The starting design is a 113-residue nanobody (VHH) directed at a core-binding (CB) domain-containing protein from Eubacteriales.

Target sequence, which may be one domain of the protein: MSQVNVKKRGTKWQYVFEGAKIDGKRKRITKSGFRTKKEALEAGVAALAEYNNAGAHFEPSEISVSDYMDYWYKNYTLTNCKYNTQQGYGRIIKNHIKPAIGLYKLKSLTPSILQEFINGKYKSGYSKNYLINMITVLSGSLK

Starting nanobody: DVQLQASGGGSVQAGGSLRLSCVASQNISGFLLLGWYRQVPGSQRERVALIILKNPDYAGSVEGRFTISRDNAKNSIYLQMNNLKPEDSAVYYCRAIVFGDYWGQGTQVTVSS

Computed backbone of the complex, before any changes:
Amino acid sequence: MSQVNVKKRGTKWQYVFEGAKIDGKRKRITKSGFRTKKEALEAGVAALAEYNNAGAHFEPSEISVSDYMDYWYKNYTLTNCKYNTQQGYGRIIKNHIKPAIGLYKLKSLTPSILQEFINGKYKSGYSKNYLINMITVLSGSLK
Amino acid sequence: DVQLQASGGGSVQAGGSLRLSCVASQNISGFLLLGWYRQVPGSQRERVALIILKNPDYAGSVEGRFTISRDNAKNSIYLQMNNLKPEDSAVYYCRAIVFGDYWGQGTQVTVSS
């Protein structure tokens, strides 16, 4: 879908267009807060043109670690792990992985980056069992 | 894939020593976790000794008697087992984690009274 749509949100306007598929589903790209329908449409057309030219913002090779971990948690952890494991992995992703390395592009991860992440947690005083759990989440998701 | 080949098991009298080796099919310097687990038939594998990055960690039952080490140049990890006891008898498995979780085939250790 390469068409920009606009709709009214309260007293302001929003543009919407569909991006590339991520995890089998098309993602909608939206921005709100425009004062007029014309402003929203003009902004949406410009954004769609930038999206098509850049391409890299939504290519699979450019997916962030943060977005990938959410995908992995939803599609593998919630379907393959017991409840307590789901809770533990979710907290590790939210409190440790995303804040530290979530902004990296997935394709940019290296063993060195992962080693620095775990070393930082070791120096912060986390237990050996908790470090092993963090390592397990990384190895399971990144294989 | 990382392949791990364990060796060095055998039979020994109580109080004796053995040295286990595990050779990886690739460079181990980037690994997050390397180590040894053991299993007695009918039980779950239990942790024996790990290296978390560069930091060794031991189960309480083997601390002071076992020493884990690594040689990155040989892509190998070792377990030096001293003052062995009959309760140390088990199959010993090496484990390595980087972007995946890999296990060796195991090596039998048998300690006689």
């Amino acid at each position: 879908m390469s068409q920009v749509n606009v709709k009214k949100r309260g007293t302001k306007w929003q543009y919407v267009f569909e991006g590339a598929k991520i995890d089998g589903k098309r993602k909608r790209i939206t921005k709100s807060g425009f004062r007029t329908k014309k402003e929203a449409l003009e902004a949406g057309v410009a954004a769609l043109a930038e999206y098509n030219n850049a391409g890299a913002h939504f290519e699979p090779s450019e997916i962030s670690v943060s977005d990938y971990m959410d995908y992995w948690y939803k599609n593998y952890t919630l379907t393959n792990c017991k409840y307590n494991t789901q809770q533990g992995y979710g907290r590790i992703i939210k409190n440790h992985i995303k804040p530290a390395i979530g902004l990296y592009k997935l394709k940019s991860l290296t063993p060195s980056i992962l080693q620095e992440f775990i070393n930082g947690k070791y120096k912060s005083g986390y237990s050996k069992n908790y470090l092993i759990n963090m390592i397990t989440v990384l190895s399971g998701s990144l294989k | 894939d990382v392949q791990l080949q364990a060796s060095g098991g055998g039979s020994v009298q109580a109080g004796g020593s053995l040295r286990l080796s595990c050779v990886a099919s690739q460079n181990i310097s980037g690994f997050l976790l390397l180590g040894w687990y053991r299993q007695v038939p009918g039980s779950q594998r239990e942790r024996v000794a790990l290296i978390i990055l560069k930091n060794p960690d031991y189960a309480g039952s083997v601390e002071g008697r076992f020493t884990i080490s690594r040689d990155n140049a040989k892509n190998s990890i070792y377990l030096q087992m001293n003052n062995l006891k009959p309760e140390d008898s088990a199959v010993y498995y090496c484990r390595a984690i980087v972007f995946g979780d890999y296990w060796g085939q195991g090596t039998q250790v048998t300690v006689s009274s």

All structures and binding effects described here are computed predictions, not measurements. Numbering runs sequentially along each chain and follows no antibody scheme.

The nanobody sets all three CDR loops against a mostly helical surface. In CDR1, L32 and L33 together cover the target's L114, Q115, I132 and I135, while the backbone hydrogen-bonds to Q115. CDR2 lies against target residues including I118, Y122 and I132, and its D57 forms a salt bridge with the target's K128. CDR3 reaches the target's P111, L142 and neighbouring residues, with a backbone hydrogen bond to K143.

## Variant 1: G100N

Our model suggests that G100N severely hinders recognition of the target, so the starting design remains the current lead. This CDR3 glycine only grazes the target's S139 and K143, and asparagine gets no better hold on them. Next door, the binder's F99 loses its backbone hydrogen bond to K143. The loop may need a conformation that only glycine adopts easily.

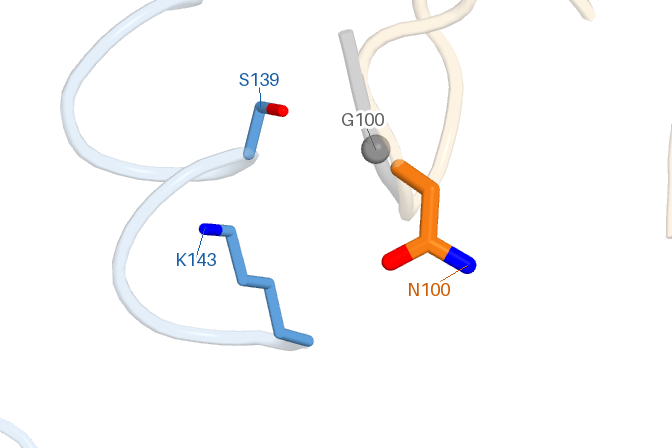
G100N beside the target's S139 and K143, with the old side chain in gray, the new one in orange and target residues in blue. Dashes in these pictures mark polar contacts in a single prediction; the text goes by what most predictions agree on, which may be fewer bonds.

## Variant 2: I97M

With I97M, predicted binding improves on the current lead, and the mutation is carried forward. Isoleucine at this CDR3 position rests on the target's I135, whereas the longer, unbranched methionine also reaches S139. The backbones of the binder's V98 and G100 gain hydrogen bonds to S139, and its G30 gains one to the target's Q115, though F99 gives up its bond to the target's K143. A flexible side chain may let CDR3 settle better against the helix.

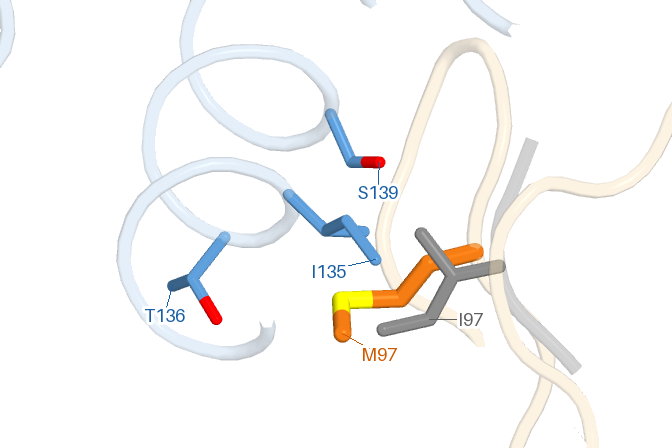
I97M with the target's I135, T136 and S139.

## Variant 3: L33K

Predicted affinity after L33K is sharply reduced, and leucine stays. In the current lead, this CDR1 residue lies on the target's I132 and I135. The variant cannot be placed on the target with confidence, so its contacts are unknown. A likely problem is the cost of burying a charge against hydrophobic side chains.

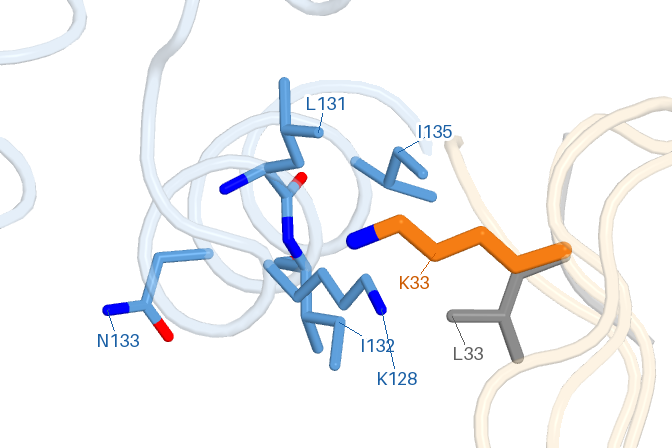
L33K laid onto the earlier design's pose, with the target's K128, L131, I132, N133 and I135.

## Variant 4: G100A

The model suggests that G100A greatly weakens recognition, and it is dropped. In the current lead, the glycine backbone hydrogen-bonds to the backbone of the target's S139. Alanine merely brushes S139 and K143, while the binder's F99 recovers its bond to K143. Since both a methyl group and asparagine fare badly here, the position probably depends on glycine's small size or backbone freedom.

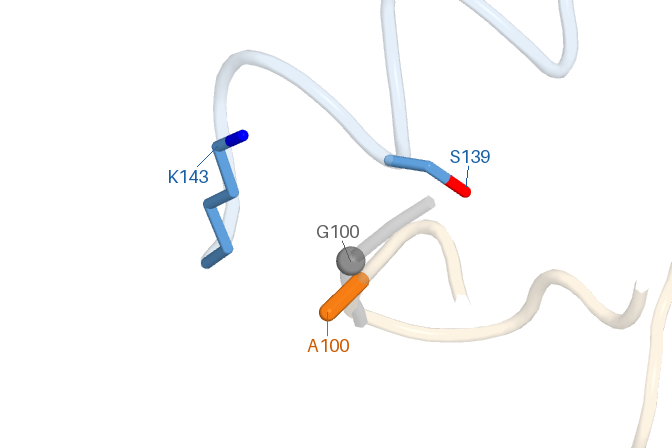
G100A next to the target's S139 and K143.

## Variant 5: N55V

With N55V, computed binding stays about level with the current lead, which keeps asparagine. Both side chains lean on the target's Y122 from CDR2. That contact seems neither to require a polar amide nor to benefit from a small hydrophobic group.

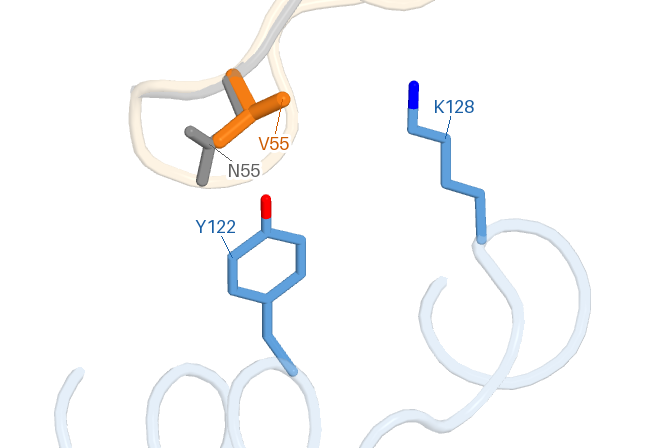
N55V with the target's Y122 and K128.

## Variant 6: S29T

Expected affinity after S29T is essentially unchanged, and the mutation is not adopted. Serine and threonine both hydrogen-bond to the target's Q115 through the CDR1 backbone, which probably explains why an extra methyl on the side chain matters so little.

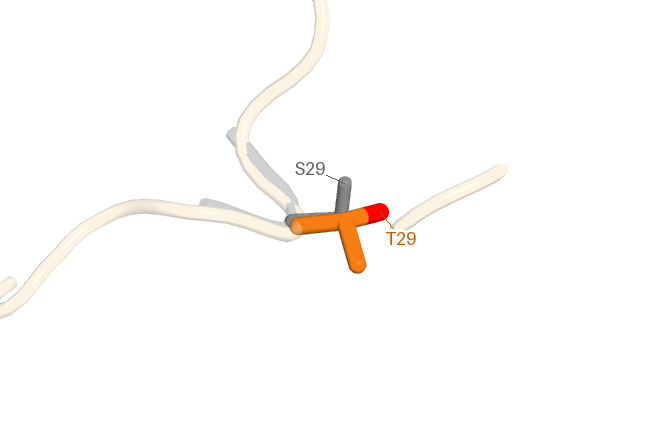
S29T, with no target residue close enough to be drawn.

## Variant 7: G30R

According to the model, G30R strongly hinders recognition, so glycine is retained. Arginine brings CDR1 into contact with the target's P111 but forfeits the backbone hydrogen bond to Q115. The binder's V98 also loses its contact with P111 and its hydrogen bond to the target's S139. The large side chain appears to compete with CDR3 for the same surface, disturbing both loops.

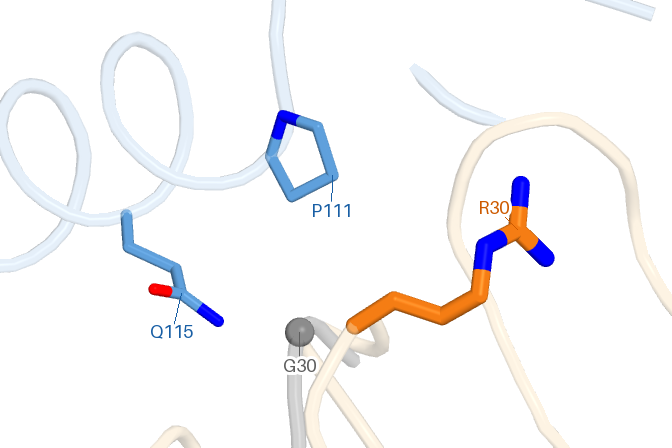
G30R with the target's P111 and Q115.

## Variant 8: L32I

With L32I, modelled binding deteriorates steeply, and the current lead stands. Isoleucine keeps leucine's contacts with the target's L114, Q115 and I135, and adds I118. Elsewhere, CDR3 trades packing on the target's P111 for L114 and gains a hydrogen bond to S139. The binder's F31 loses its bond to Q115, and its I52 leaves the target's K128. These mixed changes do not readily explain so large a drop, though branching next to the backbone may strain the fit of CDR1.

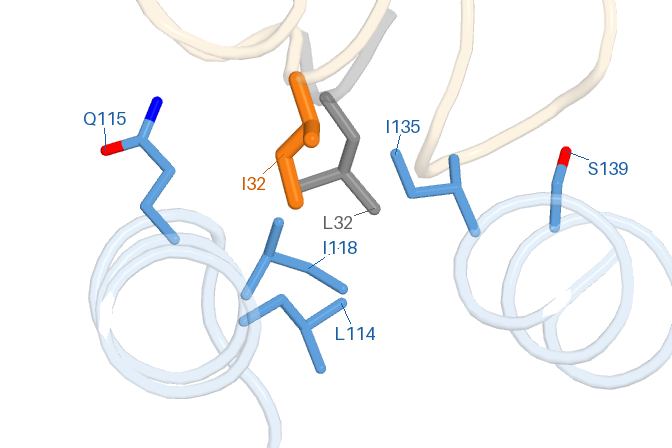
L32I among the target's L114, Q115, I118, I135 and S139.

## Variant 9: L53G

Predicted affinity after L53G is about the same, and leucine is kept. Removing this CDR2 side chain gives up most of the contact with the target's Q115, I118 and N119. The binder's I52 shifts from the target's I132 to Y122 and L131, and its L32 picks up the target's L138. That repacking may offset the losses, which also include the G30 hydrogen bond and V98 packing on the binder's other loops.

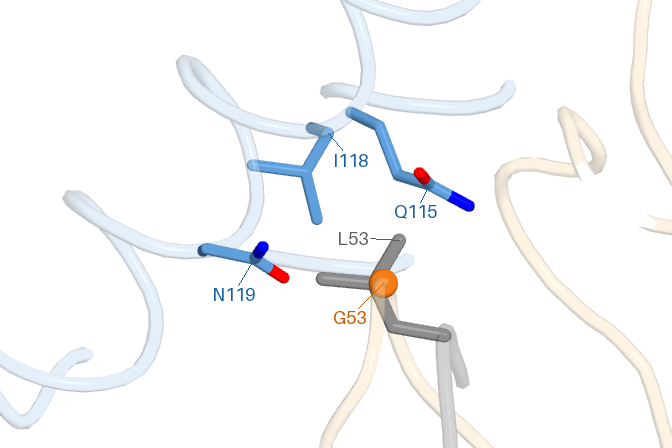
L53G with the target's Q115, I118 and N119.

## Variant 10: F31Y

Our model suggests that F31Y has little effect on recognition, and it is not carried forward. Either aromatic residue hydrogen-bonds to the target's Q115 through the CDR1 backbone. The added hydroxyl finds no partner on the target, which fits the neutral result.

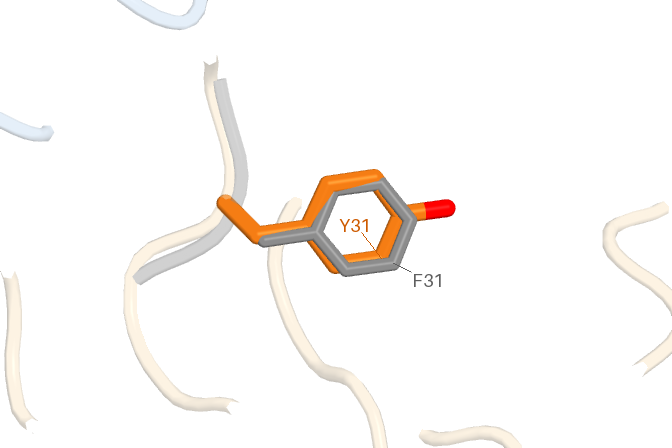
F31Y, with no target residue near enough to appear.

## Variant 11: F99G

With F99G, predicted binding deteriorates relative to the current lead, so phenylalanine stays. Its ring extends from CDR3 over the target's T110, P111, L114 and L142. Glycine replaces that packing with a hydrogen bond to the backbone of the target's K143, and the binder's V98 comes away from P111. The new bond apparently cannot make up for uncovering a largely hydrophobic patch.

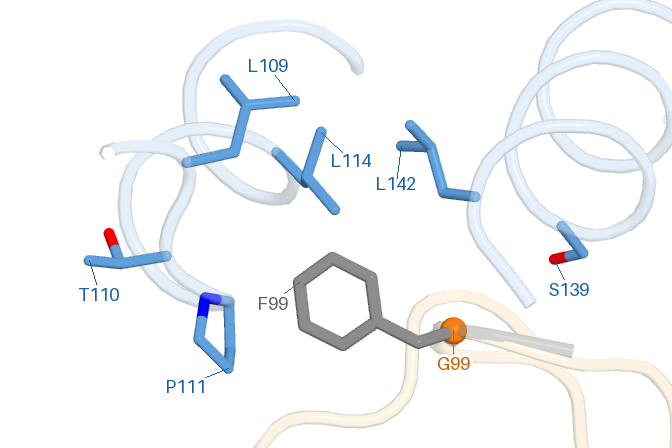
F99G with the target's L109, T110, P111, L114, S139 and L142.

## Variant 12: V98L

Computed affinity after V98L is improved, and the mutation joins I97M in the current lead. Like valine, leucine rests on the target's P111 and hydrogen-bonds through its backbone to S139. The differences lie elsewhere: the binder's Y102 now meets the target's K143, while its F31 loses the bond to the target's Q115. Leucine's longer reach and lack of branching beside the backbone may seat CDR3 more comfortably.

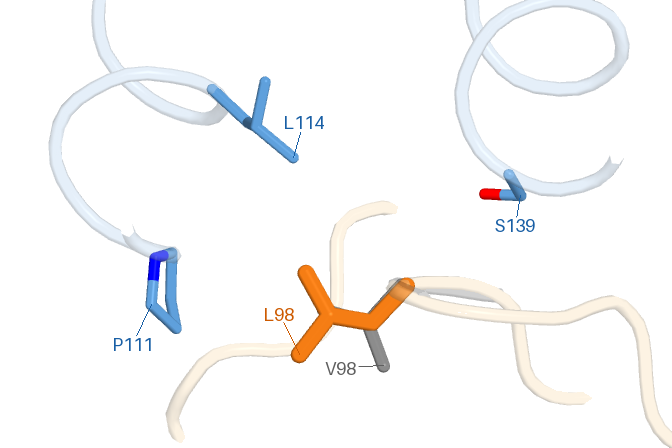
V98L with the target's P111, L114 and S139.

## Variant 13: S29G

The model indicates that S29G leaves recognition much as it is, and serine remains. In the current lead this CDR1 residue only skims the target's Q115, as does glycine. Together with the threonine result, this suggests that the side chain contributes little.

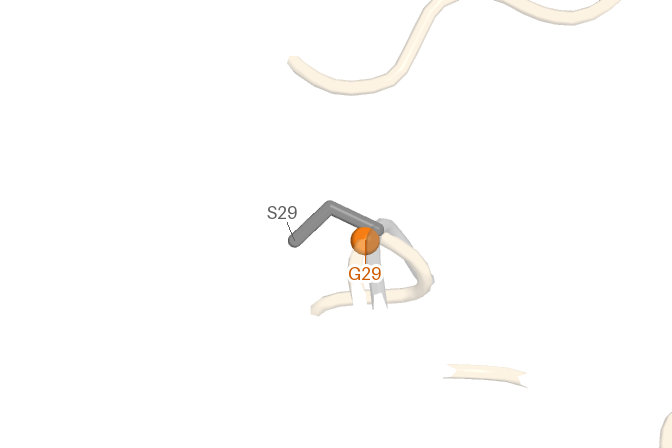
S29G, with no target residue within drawing distance.

## Variant 14: L98R

With L98R, expected binding falls far below that of the current lead, and the mutation is discarded. Arginine preserves the contact with the target's P111 and the backbone bond to S139. However, the binder's Y102 leaves the target's K143, and the hydrogen bond to the target's Q115 passes from G30 to F31 in CDR1. The size of the loss may reflect the cost of placing a charge on a nonpolar surface.

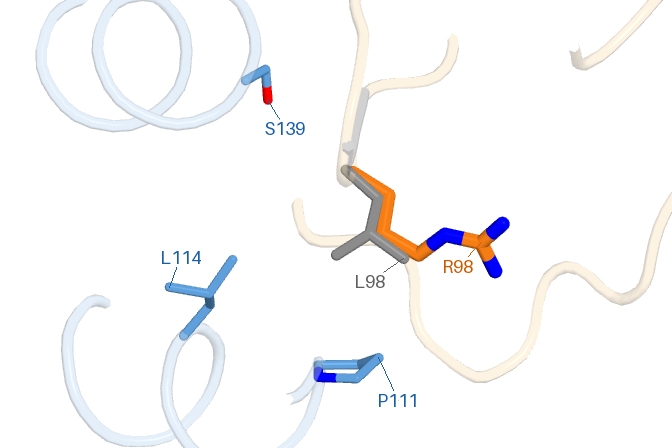
L98R beside the target's P111, L114 and S139.

## Variant 15: M97Y

Modelled affinity after M97Y is greatly reduced, so methionine is retained. It fits against the target's I135 and S139, whereas the tyrosine variant yields no reliable placement from which to read contacts. A rigid, bulky ring plausibly cannot fit a space that accepts isoleucine and favors methionine.

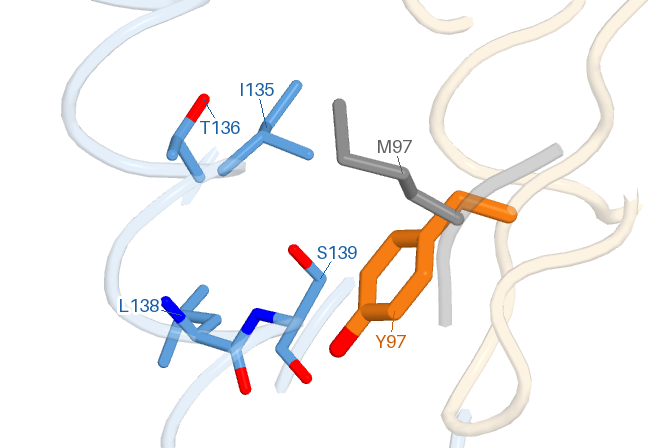
M97Y with the target's I135, T136, L138 and S139.

## Variant 16: I52D

Our model suggests that I52D badly impairs recognition, and the current lead is unchanged. Isoleucine gives CDR2 a hydrophobic contact with the target's I132. With aspartate, the arrangement of the complex is too uncertain to interpret. Losing that packing while stripping water from a carboxylate would be costly, and the target's nearby K128 does not seem to compensate.

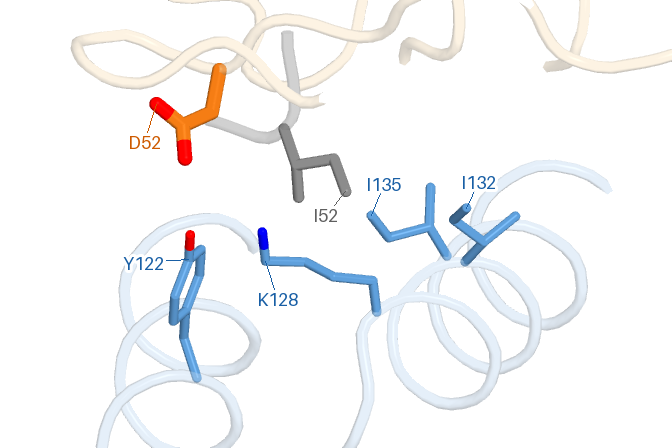
I52D laid onto the earlier design's pose, with the target's Y122, K128, I132 and I135.

## Variant 17: L53I

With L53I, predicted binding holds roughly steady, and the current lead keeps leucine. Isoleucine still touches the target's Q115 and I118, but not N119. The binder's F31 and framework R47 gain hydrogen bonds to the target's Q115 and N129 respectively, while its Y102 loses contact with the target's K143. As with glycine here, gains and losses appear to balance.

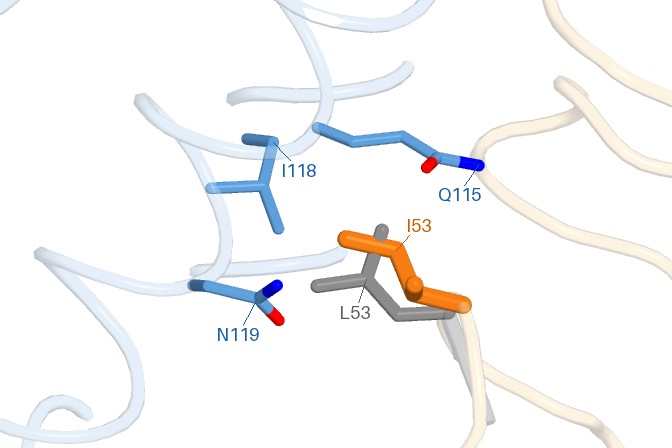
L53I against the target's Q115, I118 and N119.

## Variant 18: L98I

Predicted affinity after L98I is reduced, and leucine stays. Both isomers contact the target's P111 and hydrogen-bond through the backbone to S139, and the binder's F31 even regains its bond to the target's Q115. The contacts therefore do not explain the decline. Valine and isoleucine both branch at the beta carbon and both trail leucine, which points to side-chain shape.

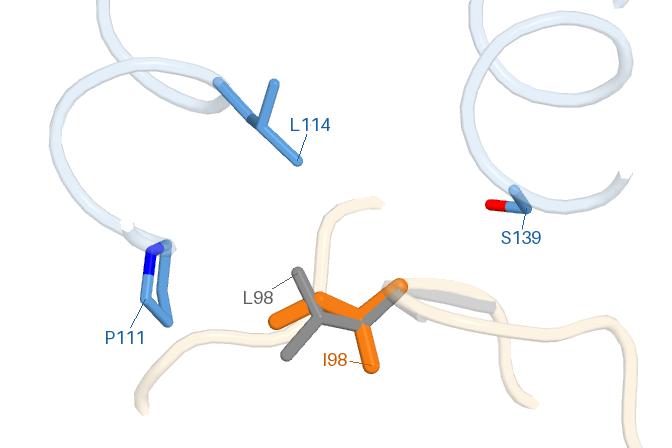
L98I with the target's P111, L114 and S139.

## The resulting design

The best design overall carries I97M and V98L, both in CDR3. Its predicted binding is far better than that of the starting nanobody, and its interface is modelled with confidence.

Final sequence: DVQLQASGGGSVQAGGSLRLSCVASQNISGFLLLGWYRQVPGSQRERVALIILKNPDYAGSVEGRFTISRDNAKNSIYLQMNNLKPEDSAVYYCRAMLFGDYWGQGTQVTVSS

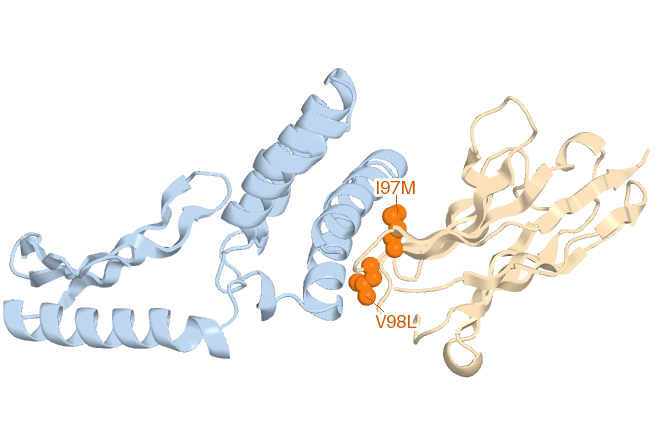
The whole final complex, with the target in pale blue, the binder in pale orange and the side chains that differ from the start as orange spheres.

## What this target wants from a binder

The predictions favor well-fitted hydrophobic side chains over the target's P111, L114, I118, I132, I135 and L142, with hydrogen bonds from the binder's backbone to the target's Q115 and S139. In the binder's CDR3, that means flexible methionine at 97, leucine at 98, the phenylalanine ring at 99 and glycine at 100. In its other loops, the favored residues are leucine at 32 and 33, isoleucine at 52, and glycine over arginine at 30. The salt bridge from the binder's D57 to the target's K128 persists, although no variant tests its value.

Binder positions 29, 31, 53 and 55 accept the substitutions tried with little predicted effect. The predictions argue against introducing charge at 30, 33, 52 or 98, a bulky ring at 97, or a side chain at 100, and against removing the ring at 99. They also disfavor beta branching at 32 and 98, where even swapping leucine for its isomer weakens modelled binding while preserving that residue's own contacts.